The target is a DUF3997 domain-containing protein from Flavobacterium.

Target sequence: MFISFVSCDPYDNRLTIINRTNLSLVISDRLWSKDTSIYNNKIAIDNFEFYEYQVLPYSSKKITTSGSWDRGFKNDTLVILIYNKEAILKKRVEKPSENYDIEQIIYVSRNYIKKNDWKINVNPKKTSKIVRL

Starting binder sequence: MSEKLKELDRLNQQAYNGIREAEARGFKDFAEMRKAFRKVFEKVVDQSPTLKKNKEKVMKAFDEIMDEYEKKGLSMKELMEKLFKLLLKYL

Here is the predicted structure of the unmutated complex.
């Protein structure tokens, strides 16, 4: 029909999460949530991210979103939420109605992510769960 | 993570992966889909001595969940949540 269809790629797989920890991680981006609270996370994680956005210890994974990651930038900053998979699983078993605790909150500037070829290293959490890149 | 929680996670992920792979193949009707999903789940049950000990009850519960899936039009998400709870119950 065309050299390429009207939309050449309806998905964006540019983002790579590099897990530099001994934890299995679950990644959340909140791009499609109408809820602005990062703490209201149970539905998205239970229905999609727990199964599809896992990153094994010391491994890498491309995290694919529908549309474009560019939609997620506010004031040139993208927010990526990091969860400990084991903690999620325990919560699903023990307190199945509760939202999950966030392991890290990563604020990524548009300049940083472009400069680093859309790669984000997740390092072991120190005293703060907030990381600014 | 406890040994039981690790086993639950492993089996649950295998069920999810197997069902998603079967779904991707496509089916002409619900009966074919149900047979394929049942085969996937039975394989998962057979990998666990604990679940296998109660295999008849577990597979009966699976069949009841598939009845509900067909009759009420559950989403894949709801199906997987019910299968998670089923595995947890018998582990």
């Amino acid at each position: 029909m065309f050299i390429s269809f009207v939309s050449c790629d309806p998905y964006d797989n540019r983002l790579t999460i590099i897990n530099r920890t001994n934890l299995s991680l679950v990644i959340s981006d909140r791009l499609w949530s109408k809820d602005t609270s990062i703490y209201n996370n149970k539905i998205a994680i239970d229905n999609f991210e727990f199964y599809e956005y896992q990153v094994l210890p010391y491994s890498s994974k491309k995290i694919t979103t529908s549309g474009s990651w560019d939609r997620g930038f506010k004031n040139d900053t993208l927010v990526i939420l990091i969860y400990n998979k084991e903690a999620i699983l325990k919560k699903r078993v023990e307190k199945p109605s509760e939202n999950y605790d966030i392991e890290q909150i990563i604020y990524v500037s548009r300049n940083y992510i472009k400069k680093n070829d859309w790669k984000i290293n997740v390092n072991p959490k120190k005293t703060s769960k907030i990381v600014r890149l | 993570m406890s040994e039981k929680l690790k086993e639950l996670d492993r089996l649950n992920q295998q069920a999810y992966n197997g069902i998603r792979e079967a779904e991707a193949r496509g089916f002409k009707d619900f009966a074919e889909m149900r047979k394929a999903f049942r085969k996937v789940f039975e394989k998962v049950v057979d990998q666990s001595p604990t679940l296998k000990k109660n295999k008849e009850k577990v597979m009966k519960a699976f069949d009841e969940i598939m009845d509900e899936y067909e009759k009420k039009g559950l989403s894949m998400k709801e199906l997987m949540e019910k299968l998670f709870k089923l595995l947890l119950k018998y582990l």

Every structure here is a model, and whether a replacement strengthens, weakens or maintains binding is calculated rather than measured.

## Candidate 1

We begin with Arg20Glu/Leu88Met, and predicted affinity decreases sharply. In the starting binder, Arg20 on helix 1 forms a salt bridge with target Glu52, while Leu88 on helix 4 rests against target Val93. The candidate has no reliable pose. Facing one glutamate with another is a plausible cause, though the methionine may also contribute.

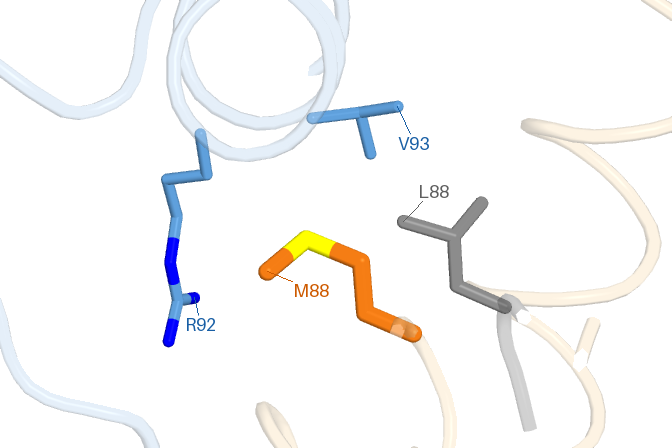
Leu88Met near target Arg92 and Val93, with the old side chain gray, the new one orange and target residues blue. Only one of the repeated predictions is pictured each time, with dashes for its possible hydrogen bonds; a bond that most other predictions lack is treated as absent in the text.

## Candidate 2

Met1Lys/Asp9Ile/Phe84Gln/Leu88Asn scores far below the starting design, with no dependable placement on the target. Look at what the original side chains do. Met1 touches target Glu86 and Leu89, Asp9 pairs with target Lys85, and Phe84 and Leu88 together cover target Leu89, Arg92 and Val93. Removing a charge partner while putting polar amides over a largely hydrophobic patch probably costs on both fronts.

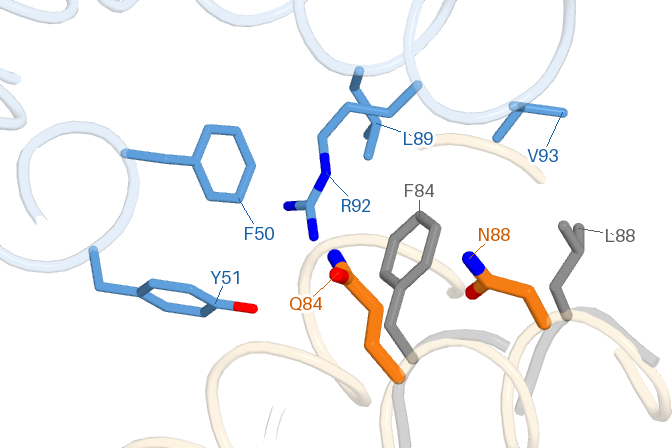
Phe84Gln/Leu88Asn overlaid on the earlier pose, near target Leu89, Arg92 and Val93.

## Candidate 3

Asp9Leu/Gln13Tyr is predicted to impair binding severely. Both positions lie on helix 1, where Asp9 meets target Lys85 and Gln13 hydrogen-bonds to target Gln54. Leucine cannot make a salt bridge, and tyrosine may be too bulky to stand in for glutamine. With no convincing pose, that remains an inference.

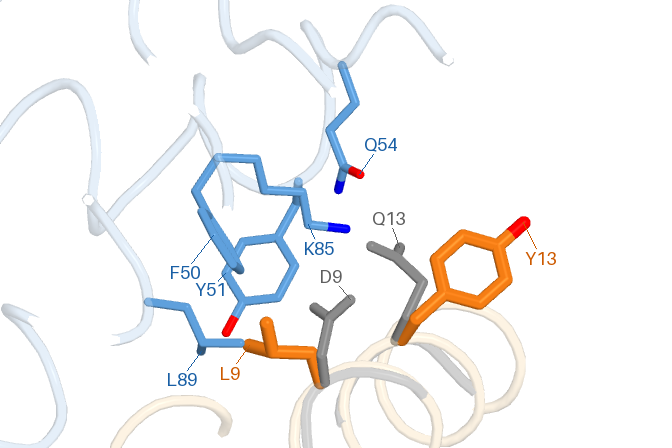
Asp9Leu/Gln13Tyr overlaid on the earlier pose, near target Tyr51, Gln54 and Lys85.

## Candidate 4

Next comes Met1Pro/Leu5Glu/Asn12Phe/Phe84Glu, expected to be a much weaker binder. Leu5 and Phe84 both lie against target Leu89 and Val93, and Asn12 hydrogen-bonds to target Tyr51. Burying glutamates on a greasy surface is generally costly, which may be why the model cannot settle on a complex. We keep the starting design.

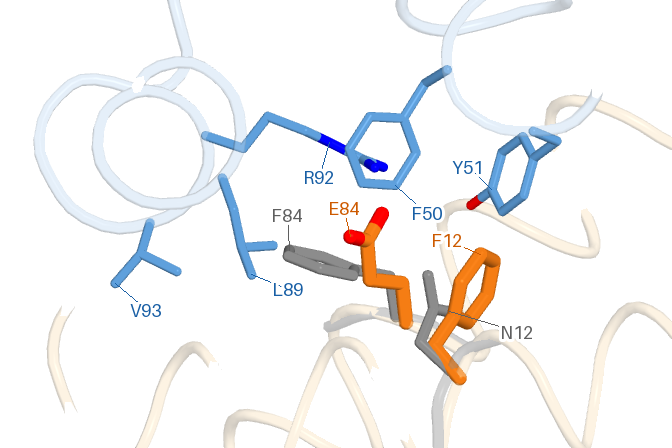
Phe84Glu/Asn12Phe overlaid on the earlier pose, near target Tyr51, Leu89 and Val93.

## Candidate 5

With Gln13Glu/Ala61Gly, predicted affinity increases. Glu13 keeps the hydrogen bond to target Gln54 and also leans on target Tyr51, while position 61, on helix 3, has no lasting target contact before or after.

The pose shifts, too. Binder Asp9 gains hydrogen bonds to target Tyr51, binder Tyr16 reaches target Phe48, and binder Lys77 leaves target Asn47. Helix 1 seems better seated, although we cannot say which replacement is responsible. This becomes the working design, with both carried forward.

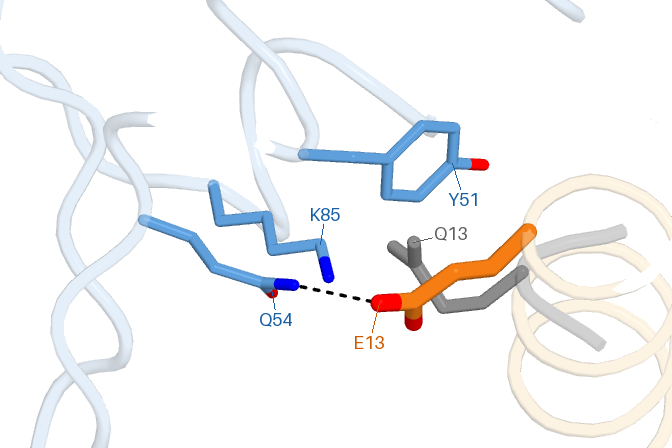
Gln13Glu beside target Tyr51, Gln54 and Lys85.

## Candidate 6

Met1Arg/Ser2Arg is computed to be unfavorable. In the binder's opening loop, Met1 nestles against target Glu86 and Leu89, with a backbone hydrogen bond to Glu86, which Ser2 only grazes. You might expect arginines to pair with that glutamate, but neither holds a steady contact. Losing the methionine's packing may explain the drop.

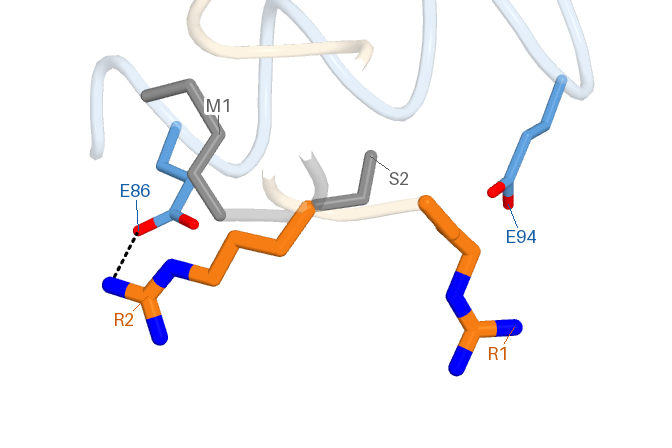
Met1Arg/Ser2Arg near target Glu86 and Glu94, with the old binder overlaid on the new pose.

## Candidate 7

Leu8Val/Glu81Phe/Phe84Leu/Leu88Gly scores well below the working design and yields no trustworthy pose. Leu8 only brushes target Val93, but on helix 4, Glu81 forms a salt bridge with target Arg92, Phe84 covers Leu89 and Arg92, and Leu88 covers Val93. Shrinking those last two side chains probably hollows out the interface, and glycine may loosen the helix.

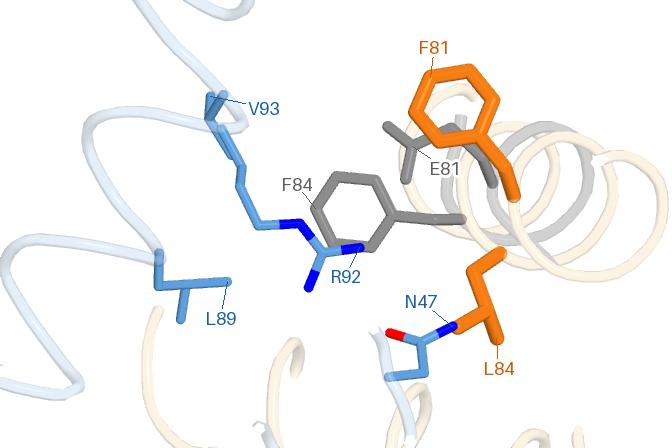
Phe84Leu/Glu81Phe overlaid on the earlier pose, near target Leu89, Arg92 and Val93.

## Candidate 8

For Asp9Asn/Glu13Val, predicted affinity decreases steeply, and the binder's position becomes uncertain. Asparagine preserves the shape of Asp9 but lacks the charge that pairs with target Lys85. Valine cannot reproduce the hydrogen bond from Glu13 to target Gln54. Either loss could matter.

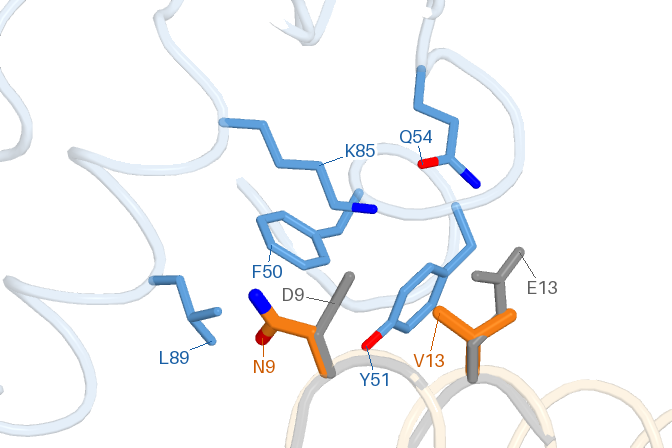
Asp9Asn/Glu13Val overlaid on the earlier pose, near target Tyr51, Gln54 and Lys85.

## Candidate 9

Tyr16Phe/Lys77Arg scores about level with the working design. Phe16 retains the tyrosine's packing against target Asn47, Phe48 and Tyr51, and touches Glu52 as well, suggesting that the ring matters more than the hydroxyl. Arg77 stays against target Asp46, adding a salt bridge there and a contact with Phe48. Those additions bring no clear predicted gain, so neither replacement is kept.

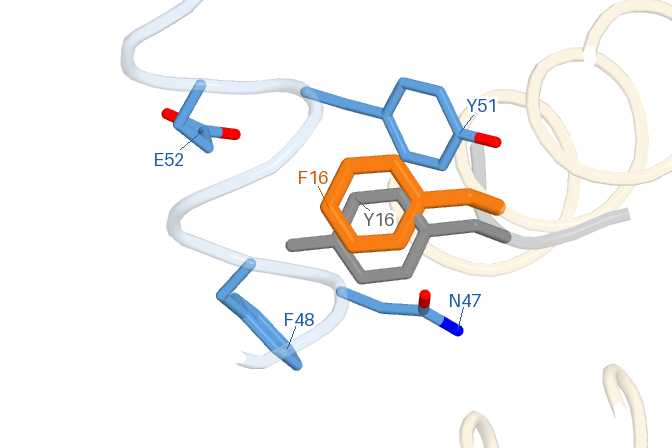
Tyr16Phe among target Asn47, Phe48, Tyr51 and Glu52.

## Candidate 10

Lys77Asn/Met80Tyr is predicted to improve binding. Both positions are on helix 4. Where Lys77 simply rests on target Asp46, Asn77 keeps that contact and hydrogen-bonds to target Asn47, including its backbone. Tyr80 lies against Asn47, which Met80 scarcely reaches.

A short amide and a broad ring appear to suit this spot, where a target loop enters a helix, even though binder Asp9 loses its backbone hydrogen bond with target Tyr51. Both replacements join the working design.

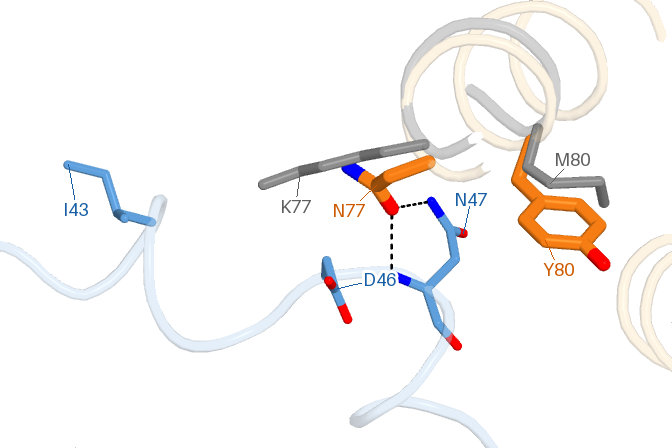
Lys77Asn/Met80Tyr beside target Ile43, Asp46 and Asn47.

## Candidate 11

Asp9Trp/Gly26Phe is computed to be strongly unfavorable, and no credible pose emerges. Tryptophan puts a large neutral ring where Asp9 fits among target Tyr51, Lys85 and Leu89, giving up the salt bridge. Gly26 sits in a binder loop without steady target contact, though replacing it could disturb the fold.

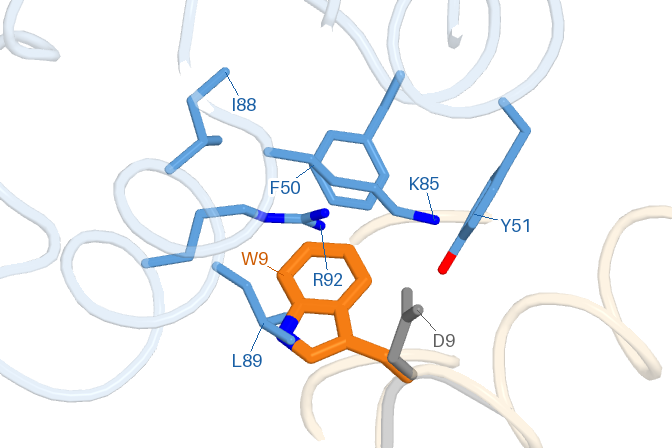
Asp9Trp overlaid on the earlier pose, near target Tyr51, Lys85 and Leu89.

## Candidate 12

Lys4Phe/Asn12Ala/Glu13Gln/Glu81Met is expected to be a stronger binder. Ala12 trades a hydrogen bond to target Tyr51 for packing against it, and Met81 trades the salt bridge with target Arg92 for packing. Position 13 returns to glutamine, still contacting target Tyr51 and Gln54. Position 4 stays clear of the target.

Elsewhere, binder Asn77 gains a backbone hydrogen bond with target Asn47, while binder Met1 and Asp9 lose hydrogen bonds and binder Leu5 leaves target Leu89. Nonpolar fit may outweigh these losses, but the contacts do not single out a cause. The whole set goes into the working design.

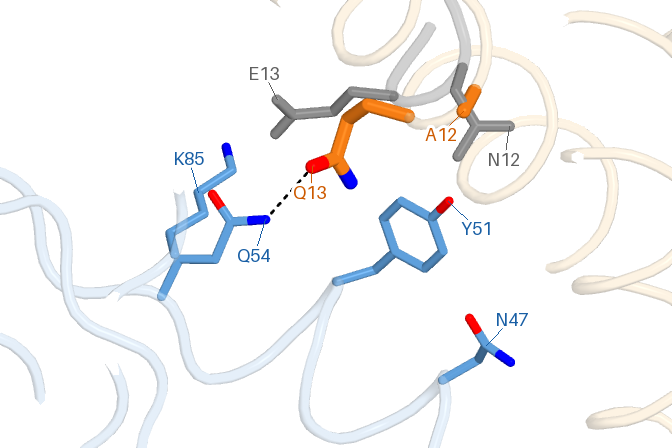
Glu13Gln/Asn12Ala near target Asn47, Tyr51, Gln54 and Lys85.

## Candidate 13

Gln13Asp/Phe84Ile scores far below the working design, without a well-defined pose. Glutamate is accepted at position 13, so charge alone is an unlikely explanation; aspartate may be too short to reach target Gln54. Isoleucine, though hydrophobic, may not span target Leu89, Arg92 and Val93 as the ring of Phe84 does.

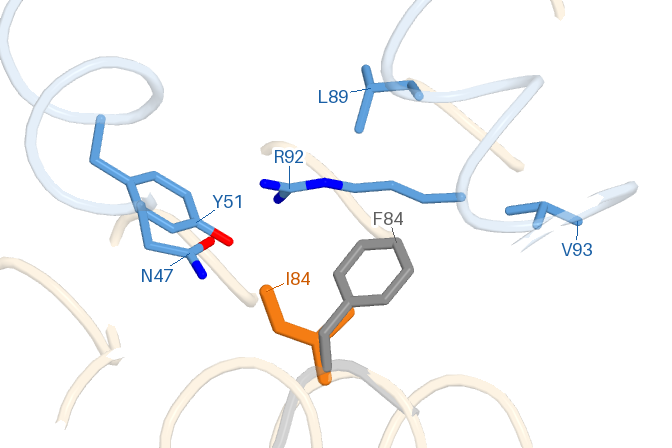
Phe84Ile overlaid on the earlier pose, near target Leu89, Arg92 and Val93.

## Candidate 14

With Tyr16Gly/Arg34His, predicted affinity decreases greatly. Tyr16 lies against target Phe48, Tyr51 and Glu52, hydrogen-bonding to the last, whereas Gly16 holds none of them. Position 34, on helix 2, has no steady target contact either way.

The binder shifts, and along helix 1, Ala12 loses target Tyr51, Gln13 its hydrogen bond to Gln54, and Arg20 its salt bridge with Glu52. That suggests the ring at position 16 holds its neighbors in place.

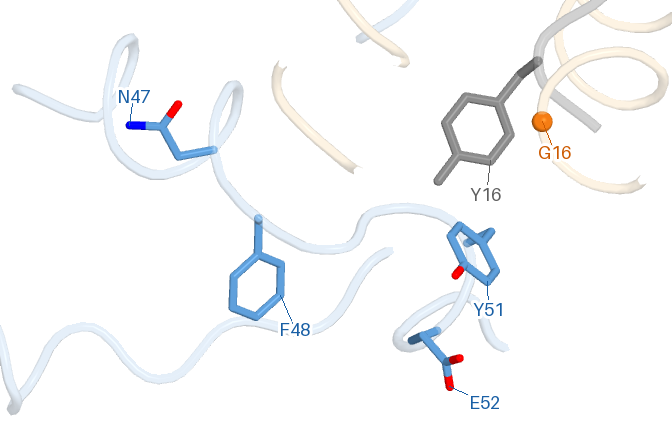
Tyr16Gly beside target Asn47, Phe48, Tyr51 and Glu52.

## Candidate 15

Asp9Gln/Phe84Leu is predicted to impair binding substantially. Glutamine is polar but offers target Lys85 no countercharge, and leucine offers the Leu89, Arg92 and Val93 patch less surface than phenylalanine. The complex is too uncertain to show which matters more.

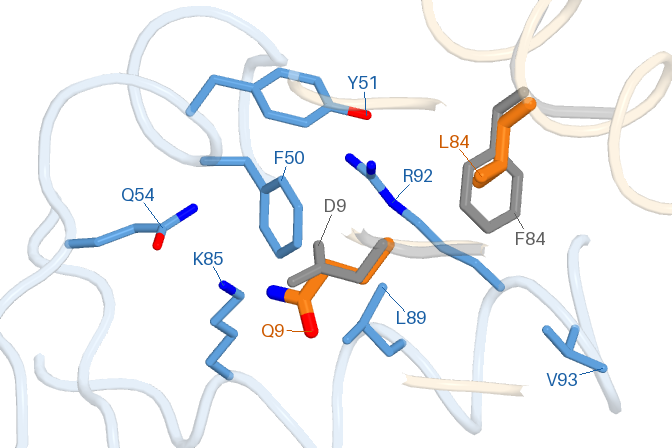
Phe84Leu/Asp9Gln overlaid on the earlier pose, near target Lys85, Leu89, Arg92 and Val93.

## Candidate 16

Asp9Gln/Lys85Leu is computed to be highly unfavorable, again with no reliable placement. Here the replaced Lys85 is the binder's own, on helix 4, and it only skims target Pro96. With Phe84 intact, suspicion falls on losing the salt bridge between binder Asp9 and target Lys85, although that change is not tested alone.

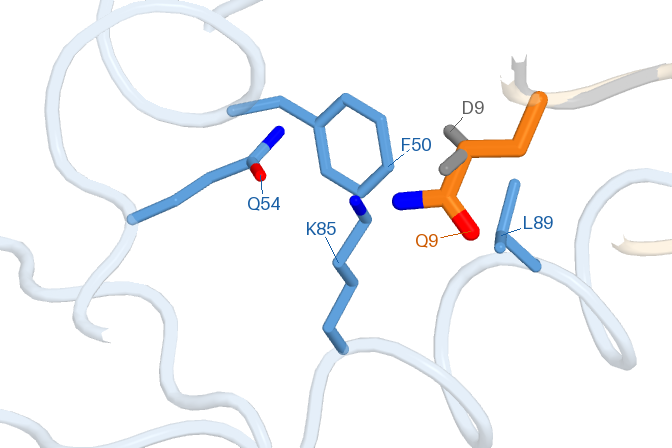
Asp9Gln overlaid on the earlier pose, near target Gln54, Lys85 and Leu89.

## Candidate 17

Gln13Phe/Tyr80Arg is expected to be a far weaker binder. Phenylalanine cannot supply the hydrogen bond from Gln13 to target Gln54, and arginine substitutes a flexible, charged chain for the ring that rests on target Asn47. Both helices may lose their footing, but we have no dependable pose to confirm it.

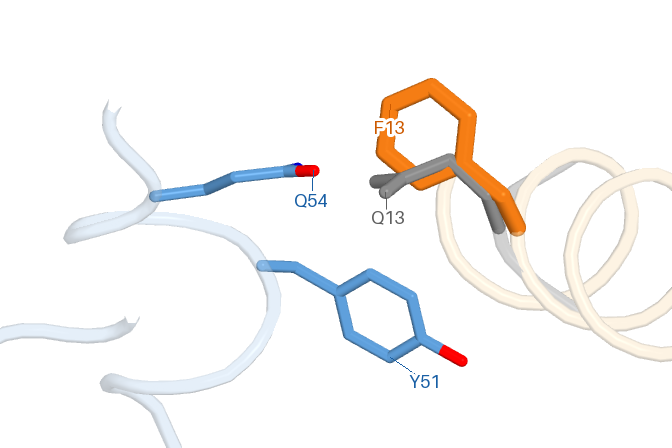
Gln13Phe beside target Tyr51 and Gln54.

## Candidate 18

For Asp9Leu/Ala12Trp/Gln13Phe/Leu88Phe, predicted affinity decreases heavily, and the model finds no convincing arrangement. The replacements remove the polar partners of target Lys85 and Gln54, and put bulky rings where Ala12 meets target Tyr51 and Leu88 meets target Val93. Crowding and lost polar contacts are both plausible causes.

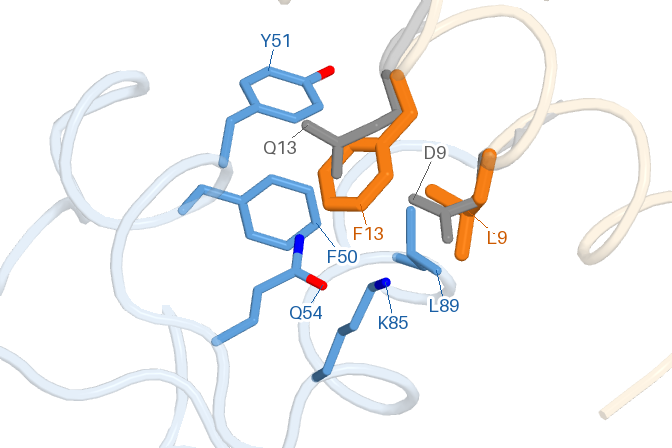
Asp9Leu/Gln13Phe overlaid on the earlier pose, near target Tyr51, Gln54 and Lys85.

## What the predictions favor

The best design overall is candidate 12, which scores far above the start and has a confidently modelled interface. It carries Lys4Phe/Asn12Ala/Ala61Gly/Lys77Asn/Met80Tyr/Glu81Met.

Final binder sequence: MSEFLKELDRLAQQAYNGIREAEARGFKDFAEMRKAFRKVFEKVVDQSPTLKKNKEKVMKGFDEIMDEYEKKGLSMNELYMKLFKLLLKYL

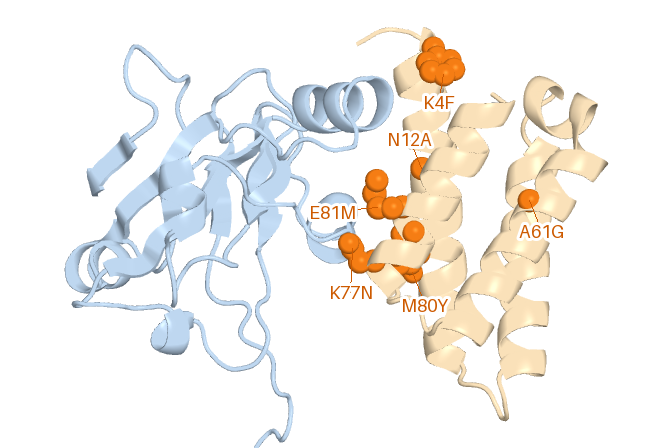
The whole final complex, with the target pale blue, the binder pale orange and side chains that differ from the start as orange spheres.

Since replacements always come in groups, preferences at single positions are inferences. On binder helix 1, the predictions favor aspartate at 9 for target Lys85, a small alanine at 12 against Tyr51, and glutamine or glutamate at 13 for Gln54. They also favor an aromatic ring at 16 against target Phe48 and Tyr51, and arginine at 20 for Glu52.

On helix 4, they favor asparagine at 77 and tyrosine at 80 around target Asn47. Binder Met1, Leu5, Met81, Phe84 and Leu88 supply nonpolar cover for the target surface around Leu89, Arg92 and Val93.

The predictions argue against neutralizing position 9, putting short or aromatic side chains at 13, removing the ring at 16 or 84, reversing the charge at 20, and placing polar groups at 5, 84 or 88.